A tryptophan flanked by a threonine and an aspartate marks the site on the target, bacterial Phage Tail Protein X, where hydrophobic and acidic side chains lie close together.

Target sequence: MDEYITVQGDTWDIIAREQLGDEKYIGQLIDCNLKYIDMVIFSAGVSLAIPEIDSEEEEDTDLPPWRVDDDE

Starting design, a 76-residue minibinder with three helices: SNAARARMLAILKNMFDNQTYAFNYFMRKGDKDKARLAYEVLVRLGARIIRVSGGEPRTTRASERALRRHRAALAQ

Computed backbone of the complex, before any changes:
Amino acid sequence: MDEYITVQGDTWDIIAREQLGDEKYIGQLIDCNLKYIDMVIFSAGVSLAIPEIDSEEEEDTDLPPWRVDDDE
Amino acid sequence: SNAARARMLAILKNMFDNQTYAFNYFMRKGDKDKARLAYEVLVRLGARIIRVSGGEPRTTRASERALRRHRAALAQ
């Protein structure tokens, strides 16, 4: 498990994309950094644990609800 | 201003999406304690989204509907 130091304006999706390759890994990222679960926008200098994602990774195919709000 | 409100809404909606990813991950793992933590963040974000939108009906309905689905999933 590696360490990442945030920059001003980082968010969970940015970090997941840049450090883990895809925003679908946000759950794994937050699980390793649970004390920051309610963070909206990171200030610079926060130390986050970066989990390893390998062949056992789960696929998360659920779409966020905001992207399908007109199906009803 | 309208531009500042729109930017804040985009940020809050993006954070709601991020927490939805976390909620779904914890539910899939069967970790309902952590799923409940993510759900509580979603509730707070949903309330902020509605307030910042000025109660705009489409935004309000989308937020409340998403929270209802997640609460129902936790009850199963």
């Amino acid at each position: 498990m590696d360490e990442y130091i945030t920059v001003q304006g980082d968010t969970w999706d940015i970090i997941a994309r840049e450090q883990l390759g895809d925003e679908k890994y946000i759950g794994q990222l937050i699980d390793c950094n649970l004390k920051y679960i309610d963070m909206v926008i990171f200030s610079a200098g926060v130390s986050l644990a970066i989990p390893e994602i390998d062949s056992e990774e789960e696929e998360d195919t659920d779409l966020p609800p905001w992207r399908v709000d007109d199906d009803e | 201003s309208n531009a500042a409100r729109a930017r804040m809404l985009a940020i809050l909606k993006n954070m709601f999406d991020n927490q939805t990813y976390a909620f779904n991950y914890f539910m899939r793992k069967g970790d309902k304690d952590k799923a409940r933590l993510a759900y509580e963040v979603l509730v707070r974000l949903g309330a902020r989204i509605i307030r910042v939108s000025g109660g705009e009906p489409r935004t309000t309905r989308a937020s409340e509907r998403a929270l209802r689905r997640h609460r129902a999933a936790l009850a199963q």

All structures and outcomes here come from computational predictions of the interface, not from measurements. Each mutation is made in the binder and judged against the best design so far.

Does Arg69→Ala make the binder–target association less stable?

Result: No, predicted stability is about the same, and Arg69 stays. Neither side chain at this helix 3 position keeps steady contact with the target.

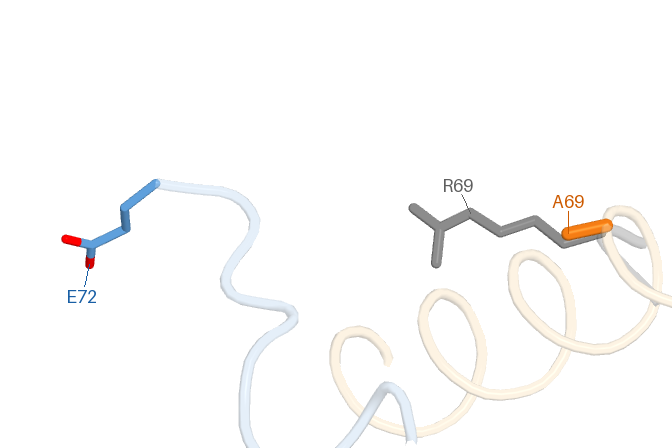
Arg69→Ala near target Glu72, with the old side chain gray, the new one orange and the target blue. Only one of the repeated predictions is pictured each time, with dashes for its possible hydrogen bonds; the text goes by what most predictions agree on, which may be fewer bonds.

Does the Ala38→Glu mutant lose or gain affinity?

Result: It loses a great deal of predicted affinity and is discarded. Ala38, on helix 2, just grazes the target's Ile37. The mutant cannot be placed reliably, but a larger, charged side chain probably fits poorly beside this hydrophobic patch.

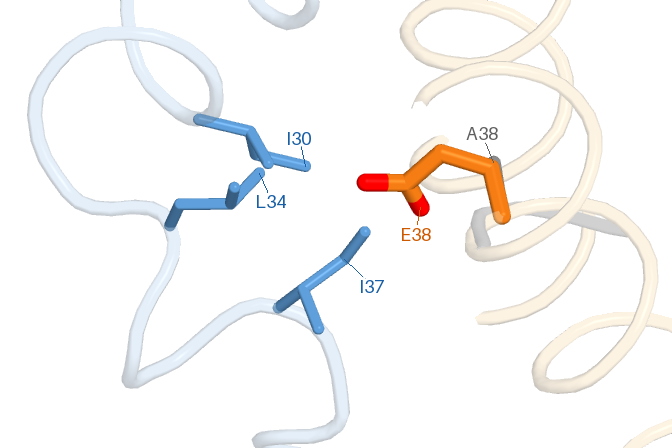
Ala38→Glu overlaid on the earlier pose, with target Ile30, Leu34 and Ile37.

How does Tyr25→Lys alter the interaction with the target?

Result: The predicted interaction is greatly diminished, so tyrosine stays. Its ring, on helix 1, lies against the target's Gly27, Gln28 and Asp31. A flexible lysine presumably cannot replace that broad surface, although the mutant's placement is uncertain.

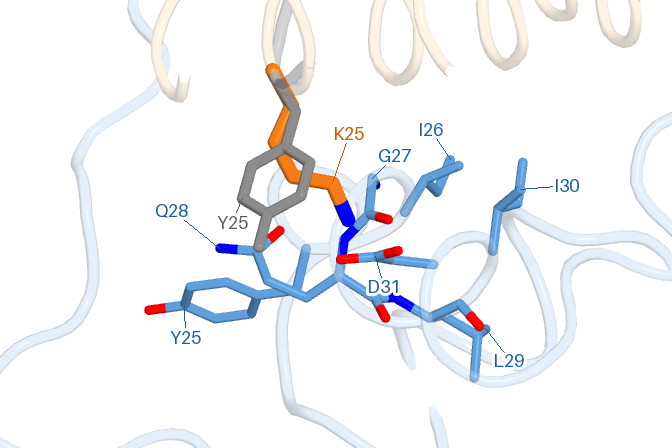
Binder Tyr25→Lys overlaid on the earlier pose, with target Gly27, Gln28 and Asp31.

Is Gln19→His neutral as far as binding goes?

Result: No, it is predicted to be beneficial and is carried forward. Both residues hydrogen-bond from helix 1 to the backbone of target Ile37, and the more rigid histidine may hold that bond more steadily. Binder Asp17 also gains hydrogen bonds to the backbone of target Trp66 and Arg67, while binder Thr20 meets target Pro64.

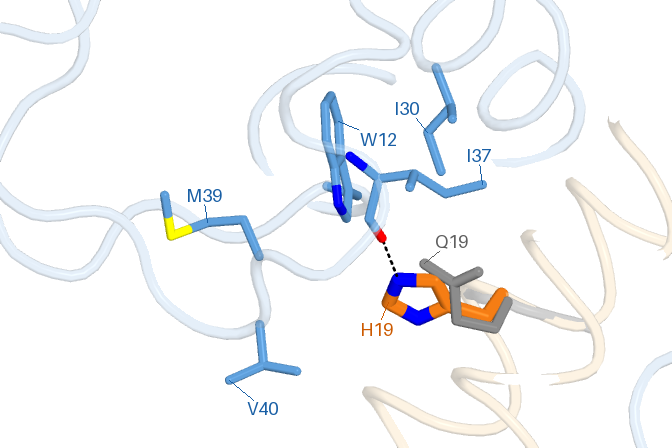
Gln19→His with target Trp12, Ile30, Ile37, Met39 and Val40.

After Tyr21→Asn, does binding go down?

Result: No, predicted binding stays level, and the mutation is not kept. On helix 1, tyrosine hydrogen-bonds to target Glu23 and rests against it, Lys24, Ile26 and Pro64. Asparagine only brushes the target, which suggests that the ring's contacts bring little net benefit.

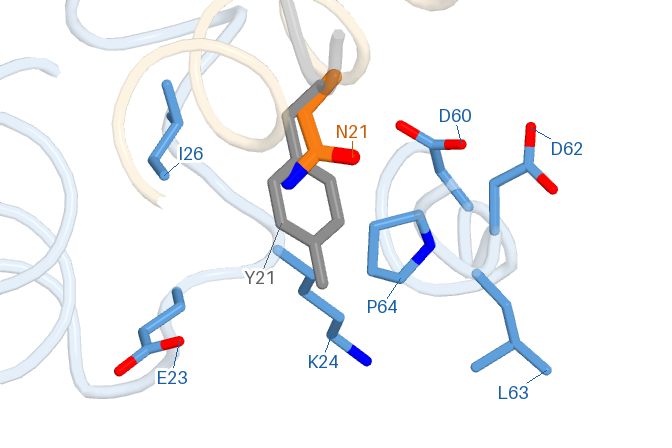
Tyr21→Asn with target Glu23, Lys24, Ile26 and Pro64.

Does Val41→Trp make the association less stable?

Result: Yes, the modelled association becomes less stable, so valine stays. From helix 2, valine touches target Asp38, and tryptophan reaches Ile37 as well, but binder Tyr21 loses its hydrogen bond to target Glu23. The extra bulk may disturb how the binder sits.

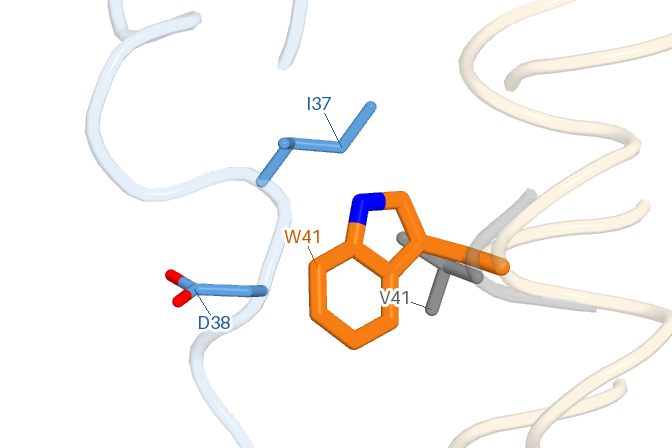
Val41→Trp with target Ile37 and Asp38.

Does the Leu42→Ile mutant lose or gain affinity?

Result: Neither gain nor loss is predicted, and leucine stays. Neither isomer engages the target consistently from this helix 2 position.

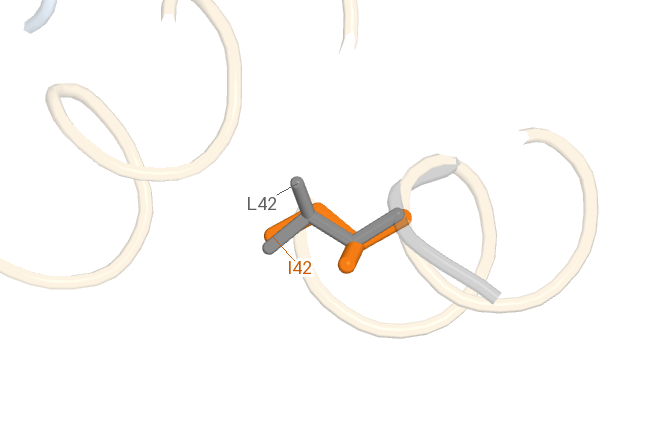
Leu42→Ile, with no target residue close enough to draw.

How does Asp17→Ile alter the interaction?

Result: It leaves the predicted interaction essentially unaltered and is not kept. Isoleucine, on helix 1, preserves packing against target Pro64, Trp66 and Arg67, but gives up hydrogen bonds to their backbone at Trp66 and Arg67 and a salt bridge to Arg67. Those polar links may be worth little, or be offset by a new bond from the backbone of binder Lys13 to target Trp66.

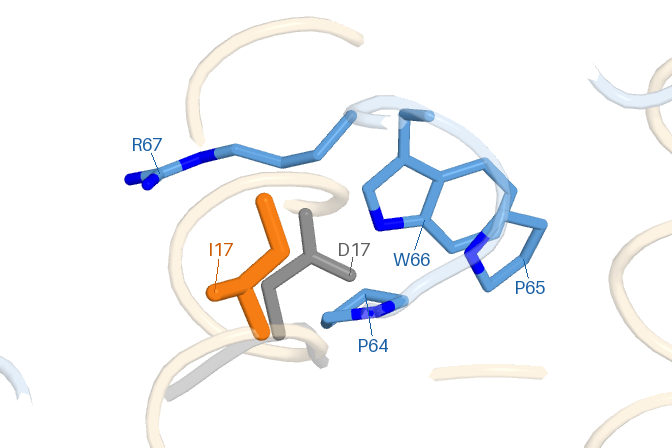
Asp17→Ile with target Pro64, Pro65, Trp66 and Arg67.

Is Met15→Gly a neutral change for binding?

Result: No, it improves predicted binding and is kept alongside His19. Methionine, on helix 1, presses against target Val40, which glycine hardly reaches. The binder shifts: its Val41 and Leu45 meet target Ile37 and Val40, while its Lys13 and Phe16 leave the target's Pro65–Trp66 segment. Removing the side chain may let helix 2 settle closer.

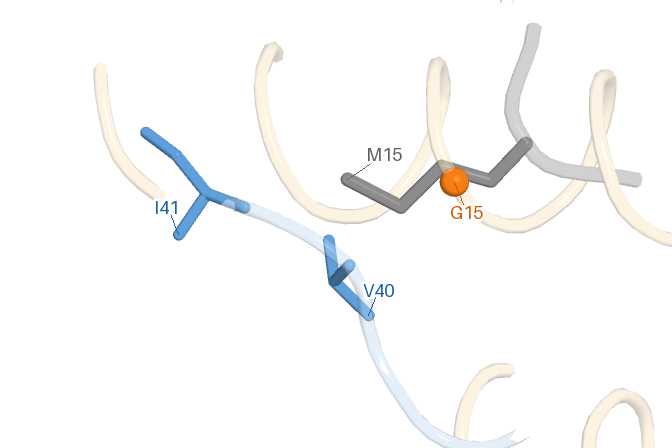
Met15→Gly with target Val40 and Ile41.

After Asn18→Tyr, does binding go down?

Result: Yes, predicted binding falls sharply, so asparagine stays. Both residues nestle from helix 1 against target Trp12, Asp13 and Ile26. Tyrosine trades the hydrogen bond to Asp13 for one to the backbone of target Val40, and binder Leu45 loses its contact with Val40. This spot seems to need a small, polar partner for Asp13.

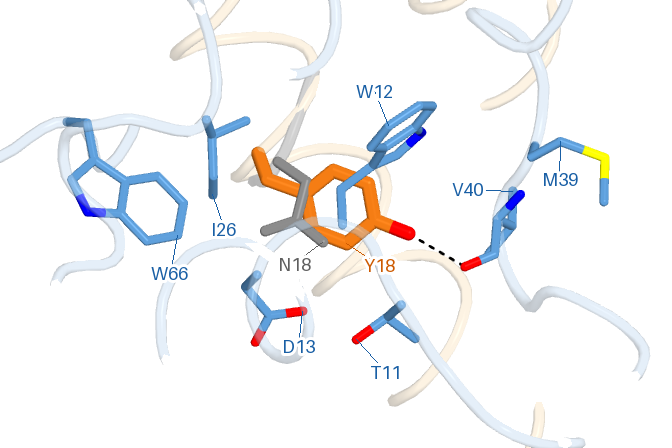
Asn18→Tyr with target Trp12, Asp13, Ile26 and Val40.

Does Tyr21→Ile make the association less stable?

Result: No, the computed association becomes more stable, and Ile21 joins Gly15 and His19. Tyrosine at this stage spreads across target Glu23, Lys24, Ile26, Leu63 and Trp66. With isoleucine the binder shifts, and only the Ile26 contact remains. A compact, branched side chain may fit that hydrophobic neighbor more closely.

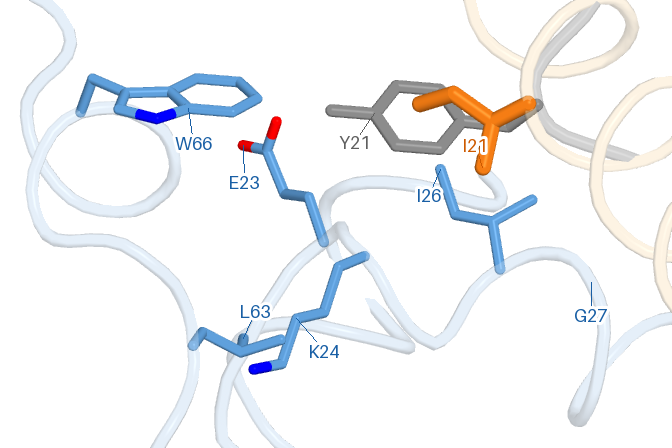
Tyr21→Ile with target Glu23, Lys24, Ile26, Leu63 and Trp66.

Does the Asp17→Ser mutant lose or gain affinity?

Result: Predicted affinity is about the same, and aspartate stays. As the binder now sits, Asp17 has no lasting partner on the target, and serine finds none either.

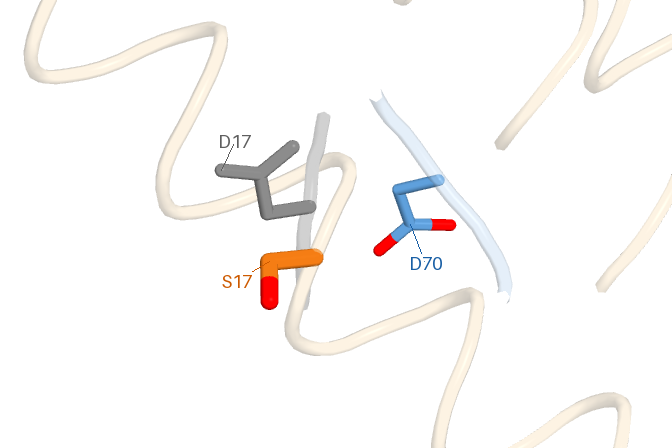
Asp17→Ser with target Asp70.

How does Lys34→Phe alter the interaction?

Result: The modelled interaction is much diminished, so lysine stays. Phenylalanine still reaches target Leu34 from helix 2, but cannot form lysine's salt bridge to target Asp31. Losing that charge pair is the likely cause.

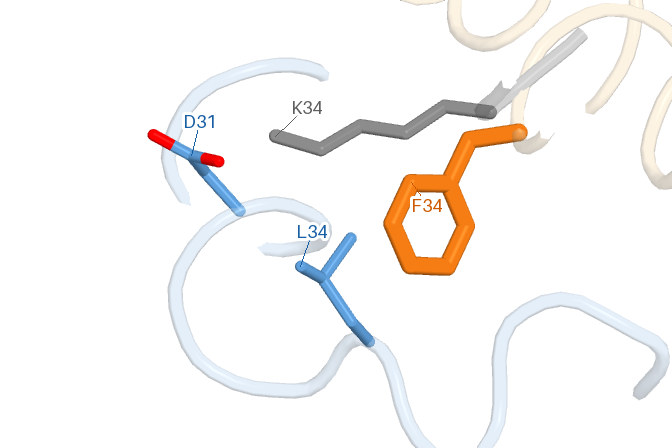
Binder Lys34→Phe with target Asp31 and Leu34.

Is Arg68→Ser neutral as far as binding goes?

Result: Yes, it is predicted to be neutral and is not kept. This helix 3 position has no persistent target contact before or after.

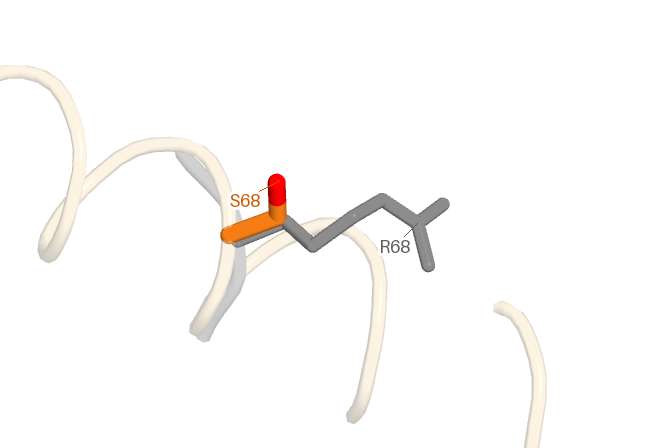
Arg68→Ser, with no target residue near enough to show.

After Ala72→Glu, does binding go down?

Result: No, computed binding stays level, and alanine remains. Like the alanine, the added charge on helix 3 finds no steady partner on the target.

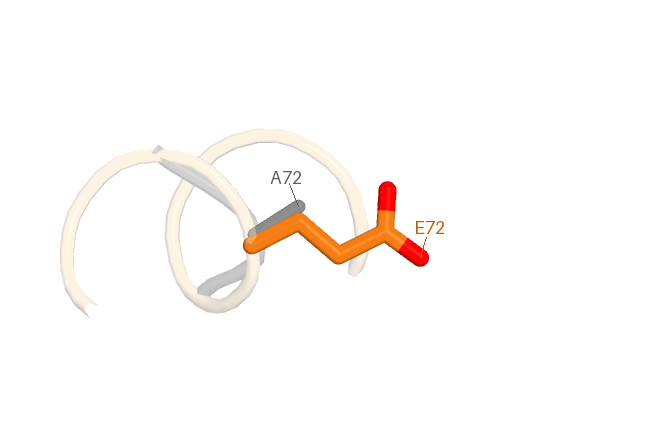
Ala72→Glu, with the old binder overlaid on the new pose and no target residue within drawing range.

Does Met8→Glu make the association less stable?

Result: No, predicted stability is about the same, and methionine stays. Although helix 1 supplies much of the interface, neither residue at this position holds on to the target.

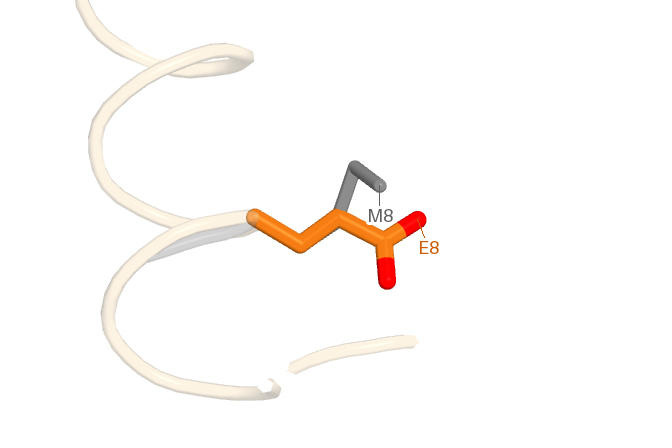
Met8→Glu, with the old binder overlaid on the new pose and no target residue close enough to show.

Does the Ile21→Thr mutant lose or gain affinity?

Result: Neither gain nor loss is predicted, and isoleucine stays. Threonine also branches next to the backbone and keeps the contact with target Ile26, so shape may matter more here than strict hydrophobicity.

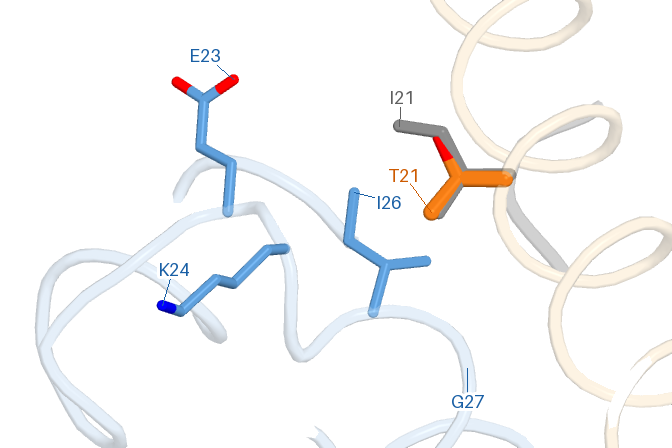
Ile21→Thr with target Glu23, Lys24, Ile26 and Gly27.

The best design overall is Met15→Gly/Gln19→His/Tyr21→Ile. It is predicted to bind far better than the starting design, and its interface is modelled with confidence.

Final sequence: SNAARARMLAILKNGFDNHTIAFNYFMRKGDKDKARLAYEVLVRLGARIIRVSGGEPRTTRASERALRRHRAALAQ

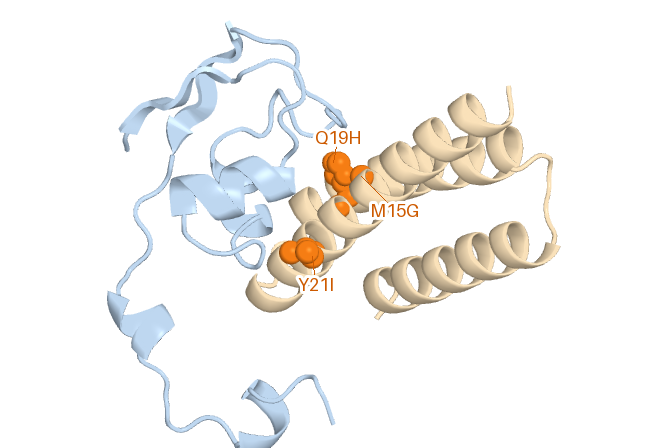
The whole final complex, with the target pale blue, the binder pale orange and the side chains that differ from the start as orange spheres.

The predictions favor a binder that combines close packing with well-placed polar groups. On helix 1, Asn14 and Asn18 hydrogen-bond to target Asp13, and His19 to the backbone of target Ile37. Position 15 does better as glycine than as methionine, and position 21 suits a compact, branched residue against target Ile26. The binder's aromatic Tyr25 and Phe26 cover the target helix around Gly27 and Asp31, and its Ile11 meets target Ile41.

Positive charges answer the target's acids: binder Lys29 and Lys34 pair with Asp31, and Arg44 with Asp38. On helix 2, the aliphatic Val41 and Leu45 lie against target Ile37 and Val40.

The predictions disfavor large aromatics at binder positions 18 and 41, glutamate at 38, and loss of the ring at 25 or the positive charge at 34. The mutations tried at 8, 17, 42, 68, 69 and 72 make little predicted difference.